Designing a minibinder against the active-site face of a Rhizoctonia solani glutaredoxin

The binder covers a compact patch of the target where an exposed tryptophan, a proline and a tyrosine lie beside a lysine on one side and an arginine-containing loop on the other. The target is the glutaredoxin domain-containing protein from Rhizoctonia solani, and the patch includes its Cys-Pro-Tyr-Cys motif, the redox-active site typical of this family. The sequence used may be one domain of a longer protein.

Target sequence: MSARGFIILSRHTFTGVRRPPAPQARFIPLAALPFATSSSGLTPFQKSTMSAQQIVEAALKPKEGKKQIVVFSKSWCPYCAKAKSQIEGFKNSLSESEKEQLEVDILELDQRKDGGAIQEYLEEKTNQRTVPNIFIGQKHIGGSSDLQPYTNAKLKEALFAV

The binder is a 72-residue helical minibinder. Starting sequence: DLKQLILEIQQDMMDDFADFAKEELGEDFNYQKFKKRFEKYGKAGFSSEKQRKVYKKYKKYMKIWKILDKLL

Predicted complex (target, then binder):
């Protein structure tokens, strides 16, 4: 059983509930600090949910003149590495003009403070909790095993369709 | 289905490892640096009590990961 976190000491520095919609309260002198805690701010869950949704939807938003692949990934995941390798092979099969139109965006969720919240939002959006979580031209494809059957020709058709 | 459950278990396990490693070694824990140190030096690369705890958990989890991977 591990020791508790370091938050215990900070309980005494966080202010009370008597701050209704009035001005916010970081300006409380130490000598006058009551122990009661204000809950006027966003909770960690609410803050993370709003930021995570904005990040995901911005990454998936179509950009004029661009064809996109978005991969939500974790740096330790071998299945993410497999998907990245397949996408790199596809990219290398394209003409220089097509490469310039292609945008591959990879978000390493284990390297972000909001990675957990992004993963939770992705599960709500796609019914997929796992990484890699792959989108081709705004279409949710799934994971590495769902991407694996796509040939370079099928990927090109999905992104560049005439 | 069973394949999807195995993938989720593998992922939960490694998320738990990453959380444990950050708790023990700090929020700047980097998996790729840790993995390279593990591969290059093994046990000798982890001399502090906290580093040894993380090393032992990683070894255990990698063993379980490999077993689960065989089922996919």
């Amino acid at each position: 059983m591990s020791a508790r976190g370091f938050i215990i000491l900070s309980r005494h520095t966080f202010t009370g509930v008597r701050r209704p919609p009035a001005p916010q309260a970081r300006f409380i002198p130490l000598a006058a600090l009551p122990f009661a805690t204000s809950s006027s701010g966003l909770t960690p869950f609410q803050k993370s949910t709003m930021s995570a949704q904005q990040i995901v939807e911005a990454a998936l938003k179509p950009k004029e003149g661009k064809k996109q692949i978005v991969v939500f990934s974790k740096s330790w995941c071998p299945y993410c590495a497999k998907a990245k390798s397949q996408i790199e092979g596809f990219k290398n099969s394209l003409s220089e003009s097509e490469k310039e139109q292609l945008e591959v965006d990879i978000l390493e969720l284990d390297q972000r403070k909001d990675g957990g919240a992004i993963q939770e939002y992705l599960e709500e959006k796609t019914n997929q909790r796992t990484v890699p979580n792959i989108f081709i031209g705004q279409k949710h494809i799934g994971g590495s095993s769902d991407l694996q059957p796509y040939t370079n020709a099928k990927l090109k058709e999905a992104l560049f369709a005439v | 289905d069973l394949k999807q459950l195995i993938l989720e278990i593998q992922q939960d396990m490694m998320d738990d490892f990453a959380d444990f490693a950050k708790e023990e070694l700090g929020e700047d824990f980097n998996y790729q640096k840790f993995k390279k140190r593990f591969e290059k030096y093994g046990k000798a690369g982890f001399s502090s009590e906290k580093q040894r705890k993380v090393y032992k958990k990683y070894k255990k989890y990698m063993k379980i990961w490999k077993i689960l991977d065989k089922l996919l």

Most of the starting interface comes from helix 1 of the binder. Its Leu7 and Gln10 pack on target Tyr79, and Gln10 also hydrogen-bonds to it. Glu8 and Asp12 form salt bridges with target Arg129, while Asp15 forms one with target Lys74. Gln11 and Met14 rest on target Trp76, as does Tyr31 from helix 2. From helix 3, Trp65 spans target Trp76, Pro78 and Tyr79, and Asp69 hydrogen-bonds to Tyr79, which Leu72 also touches.

Every effect described here is read from how a structure prediction model rates the interface; structures and outcomes alike are computed, not measured. Each round swaps one or two binder residues in the reference, meaning the best design so far.

Round 1. The swap is p.Gln11Met/p.Tyr31Phe, one change on helix 1 and one on helix 2. The pair ranks better than the starting design and becomes the reference. Before the swap, binder Gln11 packs on target Trp76, Thr130 and Val131, and its side chain hydrogen-bonds to the backbone of Val131. Met11 gives up that bond and packs on Trp76, Gln119, Arg129 and Thr130 instead. Position 31 touches Trp76 both before and after, now without the tyrosine hydroxyl. The binder also shifts in its pose. A likely reason is that less polar side chains suit the exposed Trp76, though the pair does not show which change matters more.

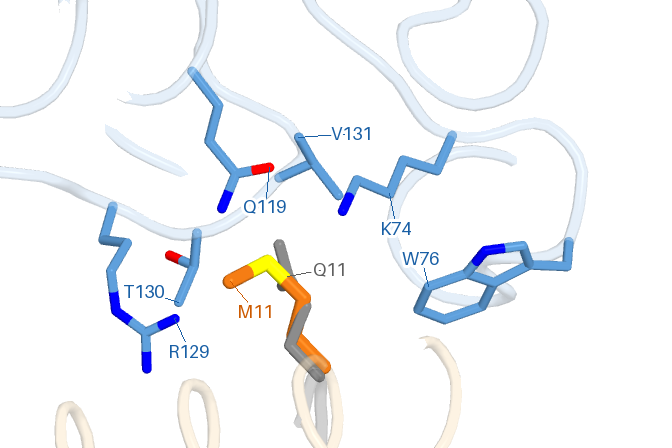
Close-up of p.Gln11Met near target Lys74, Trp76, Gln119, Arg129, Thr130 and Val131, with the old side chain gray, the new one orange and the target's residues blue. Throughout, dashed lines are the polar contacts of just the one model drawn; the text goes by what most predictions agree on, which may be fewer bonds.

Round 2. Next come p.Gln32Glu on helix 2 and p.Glu49Lys on helix 3, tried together. Predicted binding is improved, and both changes are carried forward. Binder Gln32 starts with a side-chain hydrogen bond to the backbone of target Ser75; Glu32 packs on Ser75 and hydrogen-bonds to target Gln111. Position 49 has no steady target contact with either residue. Around them the pose moves: binder Lys35 gains a hydrogen bond to the backbone of Trp76, while Met11 loses its packing on Trp76. With gains and losses this mixed, the contacts do not clearly explain the improvement.

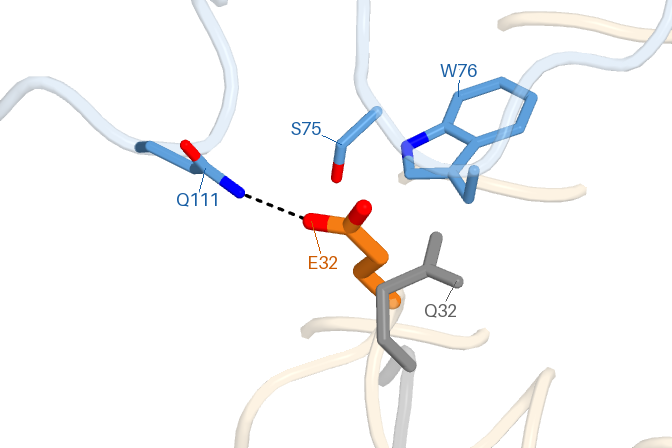
Close-up of p.Gln32Glu near target Ser75, Trp76 and Gln111.

Round 3. A single swap, p.Ala18Met, lengthens a side chain further along helix 1. Predicted affinity increases, and Met18 joins the reference. Ala18 has no steady contact with the target, whereas Met18 packs on Trp76. In the shifted pose, binder Met11 and Trp65 also pack on Trp76, although the Lys35 hydrogen bond to that residue's backbone is gone. As nothing else is changed, the gain belongs to this swap. The probable reason is that a long, nonpolar side chain reaches an aromatic surface that alanine is too short to touch.

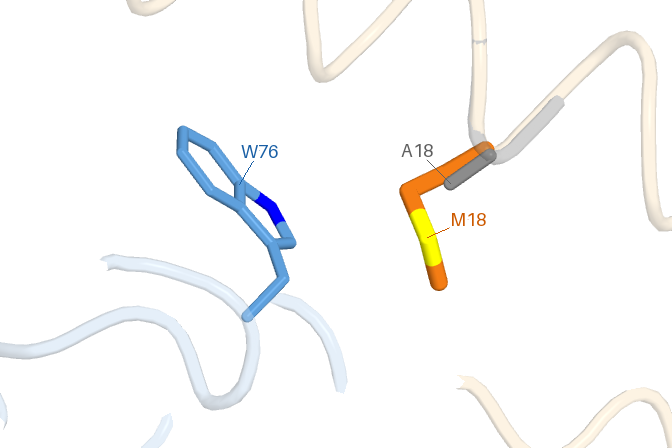
Close-up of p.Ala18Met beside target Trp76, with the old binder laid onto the new pose.

Round 4. Two acids on helix 1 give way to aromatics in p.Glu8Trp/p.Asp12Tyr. This pair ranks far worse, so the reference stands. In the reference, binder Glu8 and Asp12 both form salt bridges with target Arg129, and Glu8 packs on Arg129 and Thr130 despite having target Glu123, a like charge, nearby. Trp8 keeps the packing but not the salt bridge, and Tyr12 makes no steady contact. Losing two negative charges beside an arginine may well be the cause; how the harm divides between the positions is unknown.

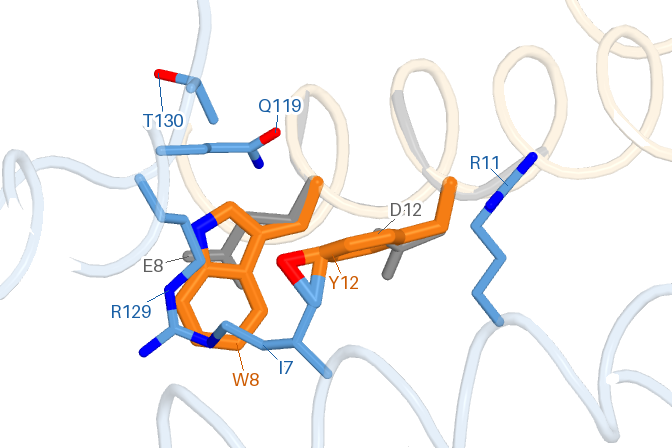
Close-up of p.Glu8Trp/p.Asp12Tyr near target Ile7, Arg11, Gln119, Arg129 and Thr130, with the old binder laid onto the new pose.

Round 5. The swap p.Glu8Asp/p.Asp15Asn shortens one acid and neutralizes another. Predicted binding is much weaker, and neither change is kept. Binder Glu8 serves target Arg129 and Thr130 as before, while Asp15 holds its salt bridge with target Lys74. For the variant, the model settles on no reliable placement, so new contacts cannot be read. Asp8 keeps its charge but has a shorter reach, and Asn15 is similar in size to aspartate but has no charge to offer Lys74. Either change could contribute.

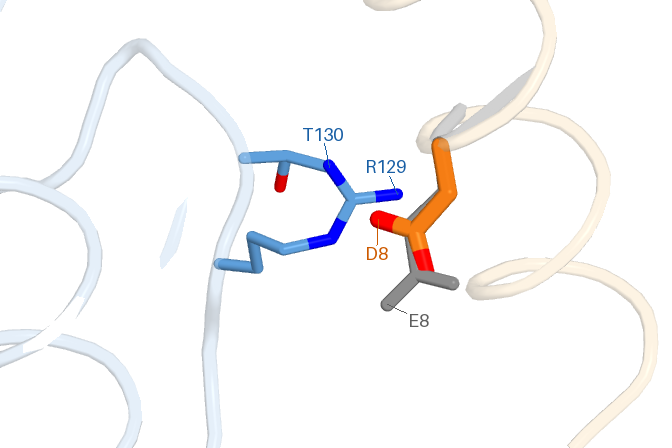
Close-up of p.Glu8Asp near target Arg129 and Thr130, with the variant laid onto the earlier design's pose.

Round 6. Here p.Met11Tyr puts an aromatic ring in the middle of helix 1, and p.Leu72Val trims the binder's last residue. The pair is expected to hurt badly, leaving the reference unchanged. Met11 packs on target Trp76, Gln119, Arg129 and Thr130, and Leu72 on target Tyr79. The variant's position on the target is too uncertain to compare contacts. One possibility is that tyrosine's rigid, bulkier ring fits less easily where flexible methionine touches four residues, but the valine change may also matter.

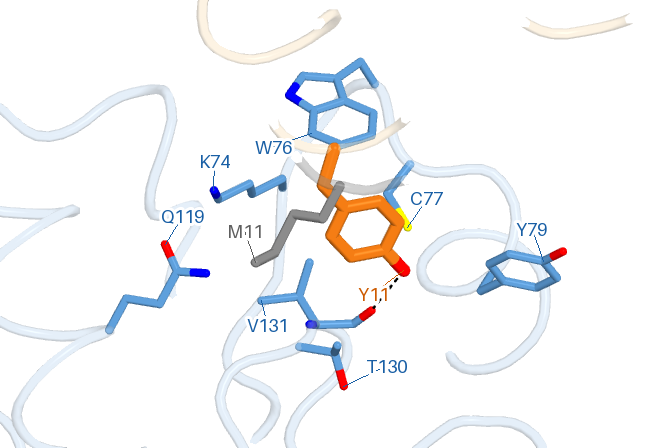
Close-up of p.Met11Tyr near target Lys74, Trp76, Cys77, Tyr79, Gln119, Thr130 and Val131.

Round 7. In p.Gln10Ser/p.Lys22Glu, a long polar side chain becomes a short one and a positive charge becomes negative. Predicted affinity decreases sharply, and the earlier design remains in place. Binder Gln10 both packs on and hydrogen-bonds to target Tyr79. Lys22 has only a marginal contact with target Asp110, which Glu22 would meet with a like charge. No dependable pose emerges for the pair. Serine's shorter reach towards Tyr79 is a plausible reason, but the charge reversal cannot be ruled out.

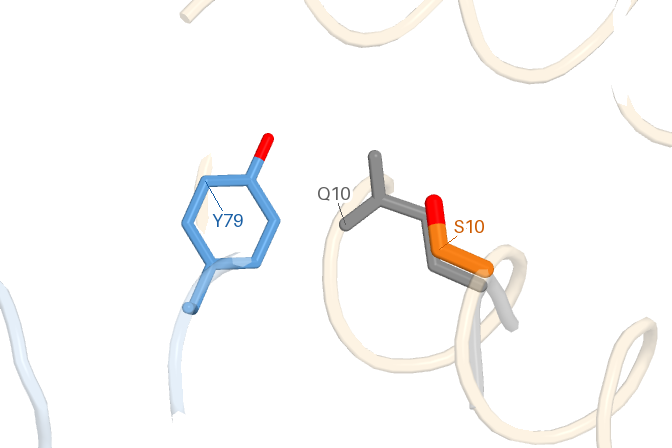
Close-up of p.Gln10Ser near target Tyr79.

Round 8. This round makes one change, p.Asp15Ala. It ranks far worse than the reference and is dropped. Binder Asp15 forms a salt bridge with target Lys74, and alanine has no charge with which to replace it. The model gives no trustworthy pose, so what happens to the neighboring contacts is unknown. Because the swap stands alone, it shows that position 15 matters in the prediction by itself, most likely through that lost charge pairing.

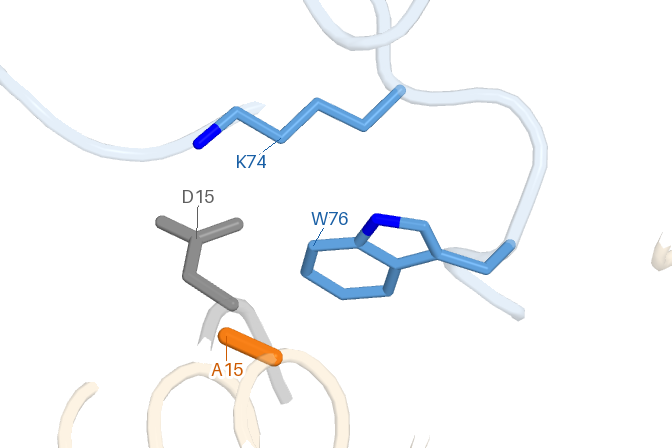
Close-up of p.Asp15Ala near target Lys74 and Trp76.

Round 9. Two neighbors on the Tyr79 side of helix 1 change in p.Leu7Glu/p.Gln10Asn. Predicted binding is greatly reduced, and the reference keeps Leu7 and Gln10. Binder Leu7 packs on target Tyr79 and Thr130; Glu7 retains only the Tyr79 contact, adding a side-chain hydrogen bond to the backbone of target Ser145. Asn10 still packs on Tyr79 but loses the hydrogen bond glutamine makes. The pose shifts, so Met11 exchanges Gln119 for Val131, Asp15 gains packing on Trp76, and Trp65 loses its own. Placing a charge where a nonpolar side chain packs is a reasonable suspect, though not an isolated one.

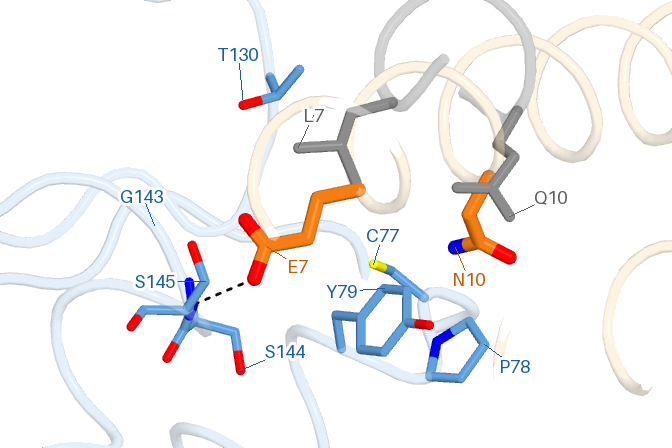
Close-up of p.Leu7Glu/p.Gln10Asn near target Cys77, Pro78, Tyr79, Thr130, Gly143, Ser144 and Ser145.

Round 10. On helix 3, p.Trp65Tyr is paired with p.Asp69Pro. The result is much weaker predicted binding, and neither swap is adopted. Binder Trp65 packs across target Trp76, Pro78 and Tyr79, but Tyr65 holds only Pro78. Asp69 hydrogen-bonds to Tyr79, which Pro69 meets only marginally. Gln10 and Leu72 lose their packing on Tyr79 too, as the pose moves. A smaller aromatic and a proline without the acid's hydrogen-bonding group could both weaken this side, and this pair cannot separate them.

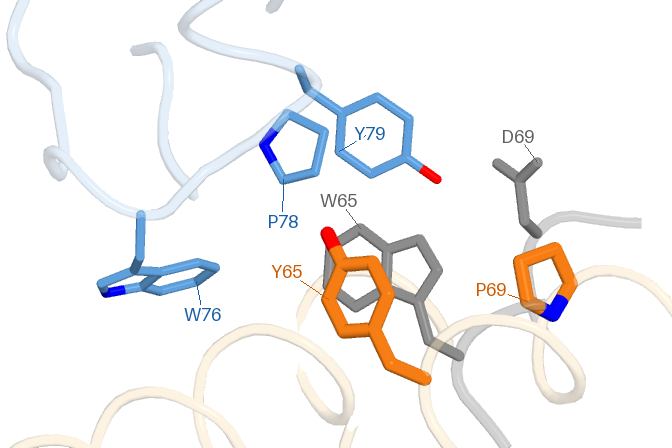
Close-up of p.Trp65Tyr/p.Asp69Pro near target Trp76, Pro78 and Tyr79.

Round 11. The pair p.Asp19Phe/p.Phe31Leu adds an aromatic on helix 1 and removes one from helix 2. It ranks far worse, and the reference is unaltered. Yet the contacts hardly change: binder position 19 has no steady partner before or after, and Leu31 still packs on target Trp76, as Phe31 does. Leucine does lack an aromatic ring to set against the tryptophan, but the contacts alone do not explain so large a drop.

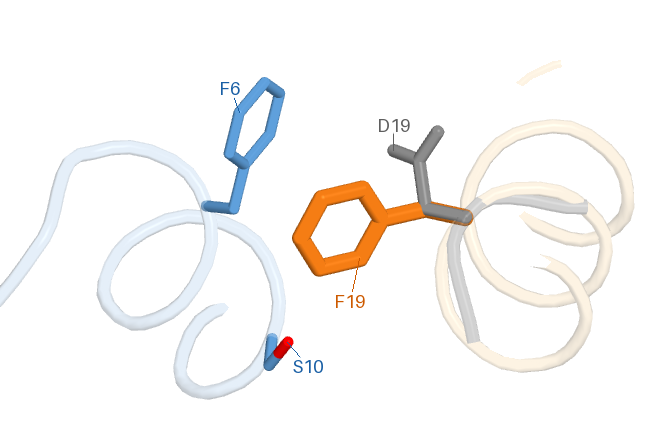
Close-up of p.Asp19Phe near target Phe6 and Ser10, with the old binder laid onto the new pose.

Round 12. Both helix 1 methionines change to branched side chains in p.Met11Val/p.Met18Leu. The pair is expected to hurt binding severely, so both methionines stay. Met11 packs on target Trp76, Gln119, Arg129 and Thr130, and Met18 on Trp76. The variant has no pose firm enough to show what remains of this. Valine is clearly shorter than methionine and may not reach the same residues; leucine is closer in size, and its share of the loss is unresolved.

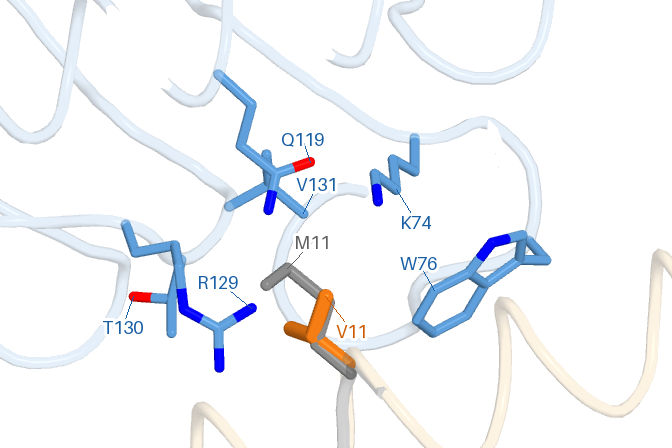
Close-up of p.Met11Val near target Lys74, Trp76, Gln119, Arg129, Thr130 and Val131, with the variant laid onto the earlier design's pose.

Round 13. The swap p.Asp69Pro returns, this time without a partner. Predicted affinity decreases greatly, and Asp69 is retained. Its hydrogen bond to target Tyr79 disappears, and Pro69 has no steady contact. The pose shifts: binder Met11 gains packing on target Cys77 and Tyr79 but leaves Gln119, while Glu8 no longer packs on Arg129 and Thr130. Proline cannot supply the lost side-chain hydrogen bond and generally suits helices poorly, which probably accounts for the harm. This change alone is enough for a large loss, so the separate effect of p.Trp65Tyr in round 10 stays open.

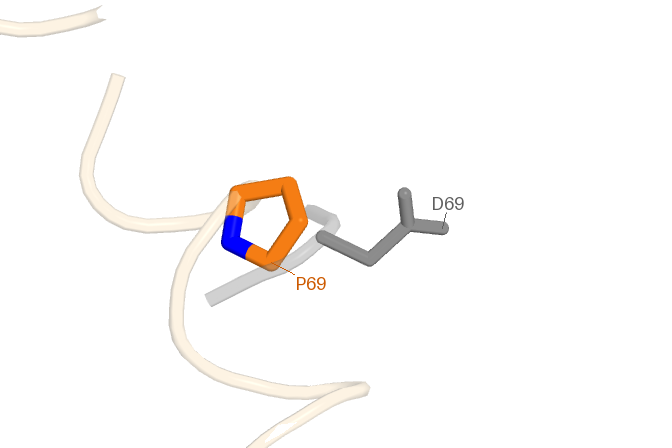
Close-up of p.Asp69Pro, with the old binder laid onto the new pose and no target residue close enough to be drawn.

Round 14. Another single change, p.Leu7Ala, cuts back a nonpolar side chain near the start of helix 1. Predicted binding is far weaker, and the reference holds. Binder Leu7 packs on target Tyr79 and Thr130; Ala7 keeps only a faint contact with Thr130. Gln10 loses its packing on Tyr79 as the pose shifts. The likely reason is lost nonpolar bulk: alanine is still nonpolar but too small to cover the tyrosine.

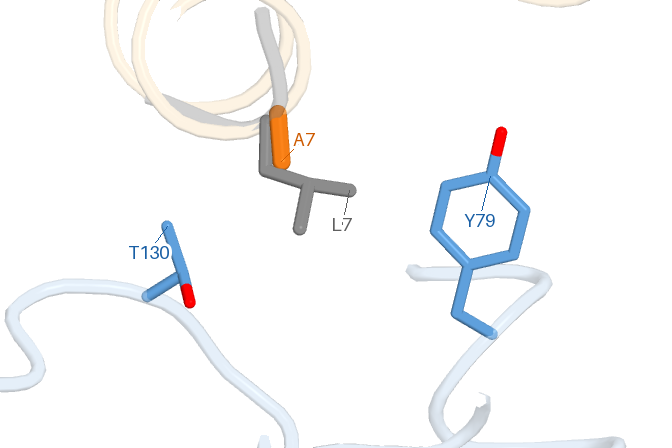
Close-up of p.Leu7Ala near target Tyr79 and Thr130.

Round 15. The edits p.Gln4Pro and p.Asp19Lys, both on helix 1, are made together. They rank far worse, and neither is carried forward. In the reference, binder Gln4 hydrogen-bonds to target Thr130; Pro4 makes no steady contact. Asp19 has none to lose, and Lys19 finds none. The missing hydrogen bond at position 4 is the visible change at the interface, but the charge reversal at position 19 is not excluded as a cause.

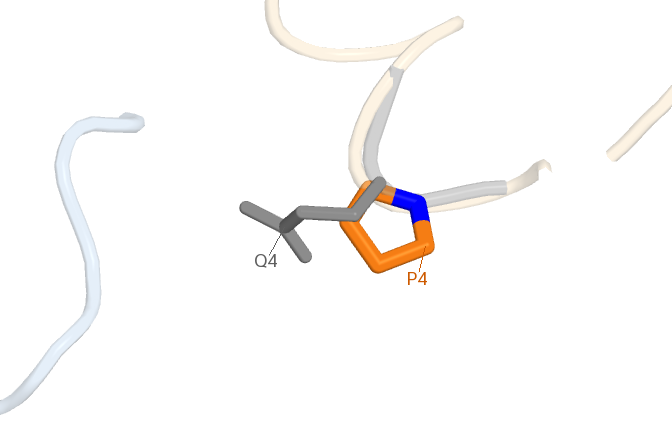
Close-up of p.Gln4Pro, with the old binder laid onto the new pose and no target residue close enough to be drawn.

Round 16. With p.Glu8Ala/p.Phe31Asp, an acid is removed from helix 1 and another introduced on helix 2. Predicted binding is reduced by a large margin, so the reference does not move. Ala8 loses Glu8's salt bridge with target Arg129 and only grazes Arg129 and Thr130. Asp31 still packs on Trp76 and gains hydrogen bonds to Ser75 and to the backbone of Trp76, but it sits close to target Asp110, a like charge. The new hydrogen bonds evidently do not make up for the rest, perhaps because the negative charge has moved from beside an arginine to beside an aspartate.

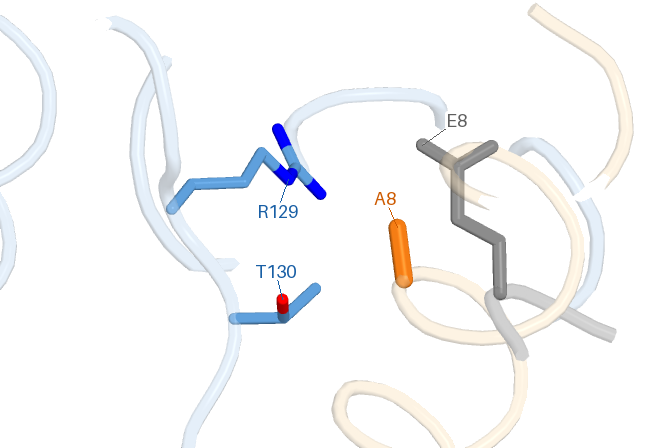
Close-up of p.Glu8Ala near target Arg129 and Thr130.

Round 17. Finally, p.Met11Gln restores the starting residue at position 11, while p.Trp65Lys puts a positive charge on helix 3. The pair ranks far worse and is not kept. Gln11 packs on target Trp76 and Thr130 and regains its side-chain hydrogen bond to the backbone of Val131. Lys65 has no steady contact where Trp65 covers Trp76, Pro78 and Tyr79. Binder Gln10 and Asp69 also lose their contacts with Tyr79. Loss of the large aromatic probably contributes, though the change at position 11 may add to it.

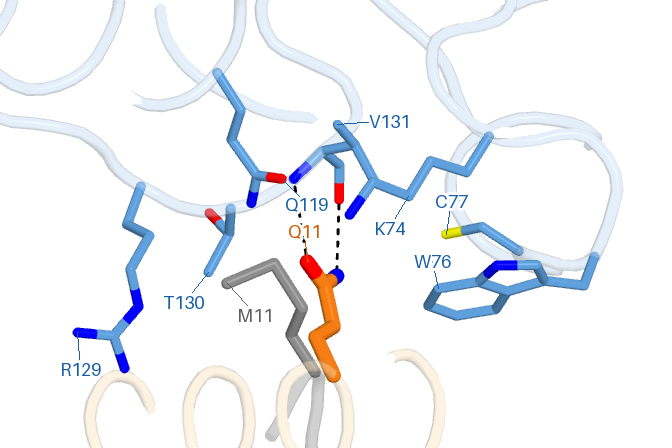
Close-up of p.Met11Gln near target Lys74, Trp76, Cys77, Gln119, Arg129, Thr130 and Val131.

The overall best is the design from round 3, which carries p.Gln11Met, p.Ala18Met, p.Tyr31Phe, p.Gln32Glu and p.Glu49Lys. It ranks far better than the starting design, and the model is confident of its pose. Whether it binds in reality is unknown.

Final sequence: DLKQLILEIQMDMMDDFMDFAKEELGEDFNFEKFKKRFEKYGKAGFSSKKQRKVYKKYKKYMKIWKILDKLL

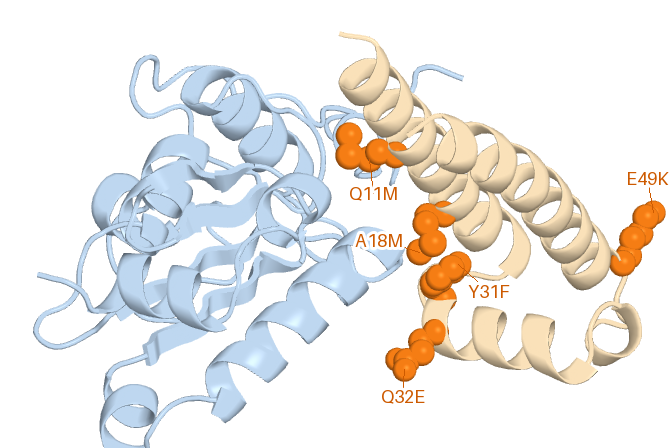
The whole final complex, with the target pale blue, the binder pale orange and the side chains that differ from the start shown as orange spheres.

What this target wants from a binder, as far as the predictions go, is a nonpolar and aromatic cover over Trp76, Pro78 and Tyr79, framed by well-placed acids. The firmest lessons come from single swaps. They favor a long, nonpolar methionine at binder position 18 against Trp76, leucine at 7 against Tyr79 and Thr130, and aspartate at 15 opposite Lys74 and at 69 beside Tyr79. Alanine at 7 or 15, or proline at 69, is best avoided.

Other preferences rest on paired swaps and are less certain. Position 11 appears to suit methionine: tyrosine, valine and glutamine all appear in pairs that rank far worse. Position 8 seems to want glutamate, with both its charge and its length, near Arg129, and the acid at 12 may support it. Glutamine is the favored residue at 10, where it reaches Tyr79, and at 4, where it reaches Thr130. Tryptophan at 65 and phenylalanine at 31 look worth keeping for the aromatic patch, as does leucine at 72.

The predictions also warn against judging a swap by one contact. New hydrogen bonds at positions 7 and 31 accompany large losses, and position 19 appears in two losing pairs without ever touching the target steadily. A sound next design would preserve the acids facing Lys74 and Arg129, keep the nonpolar cover intact, and test the paired changes one at a time.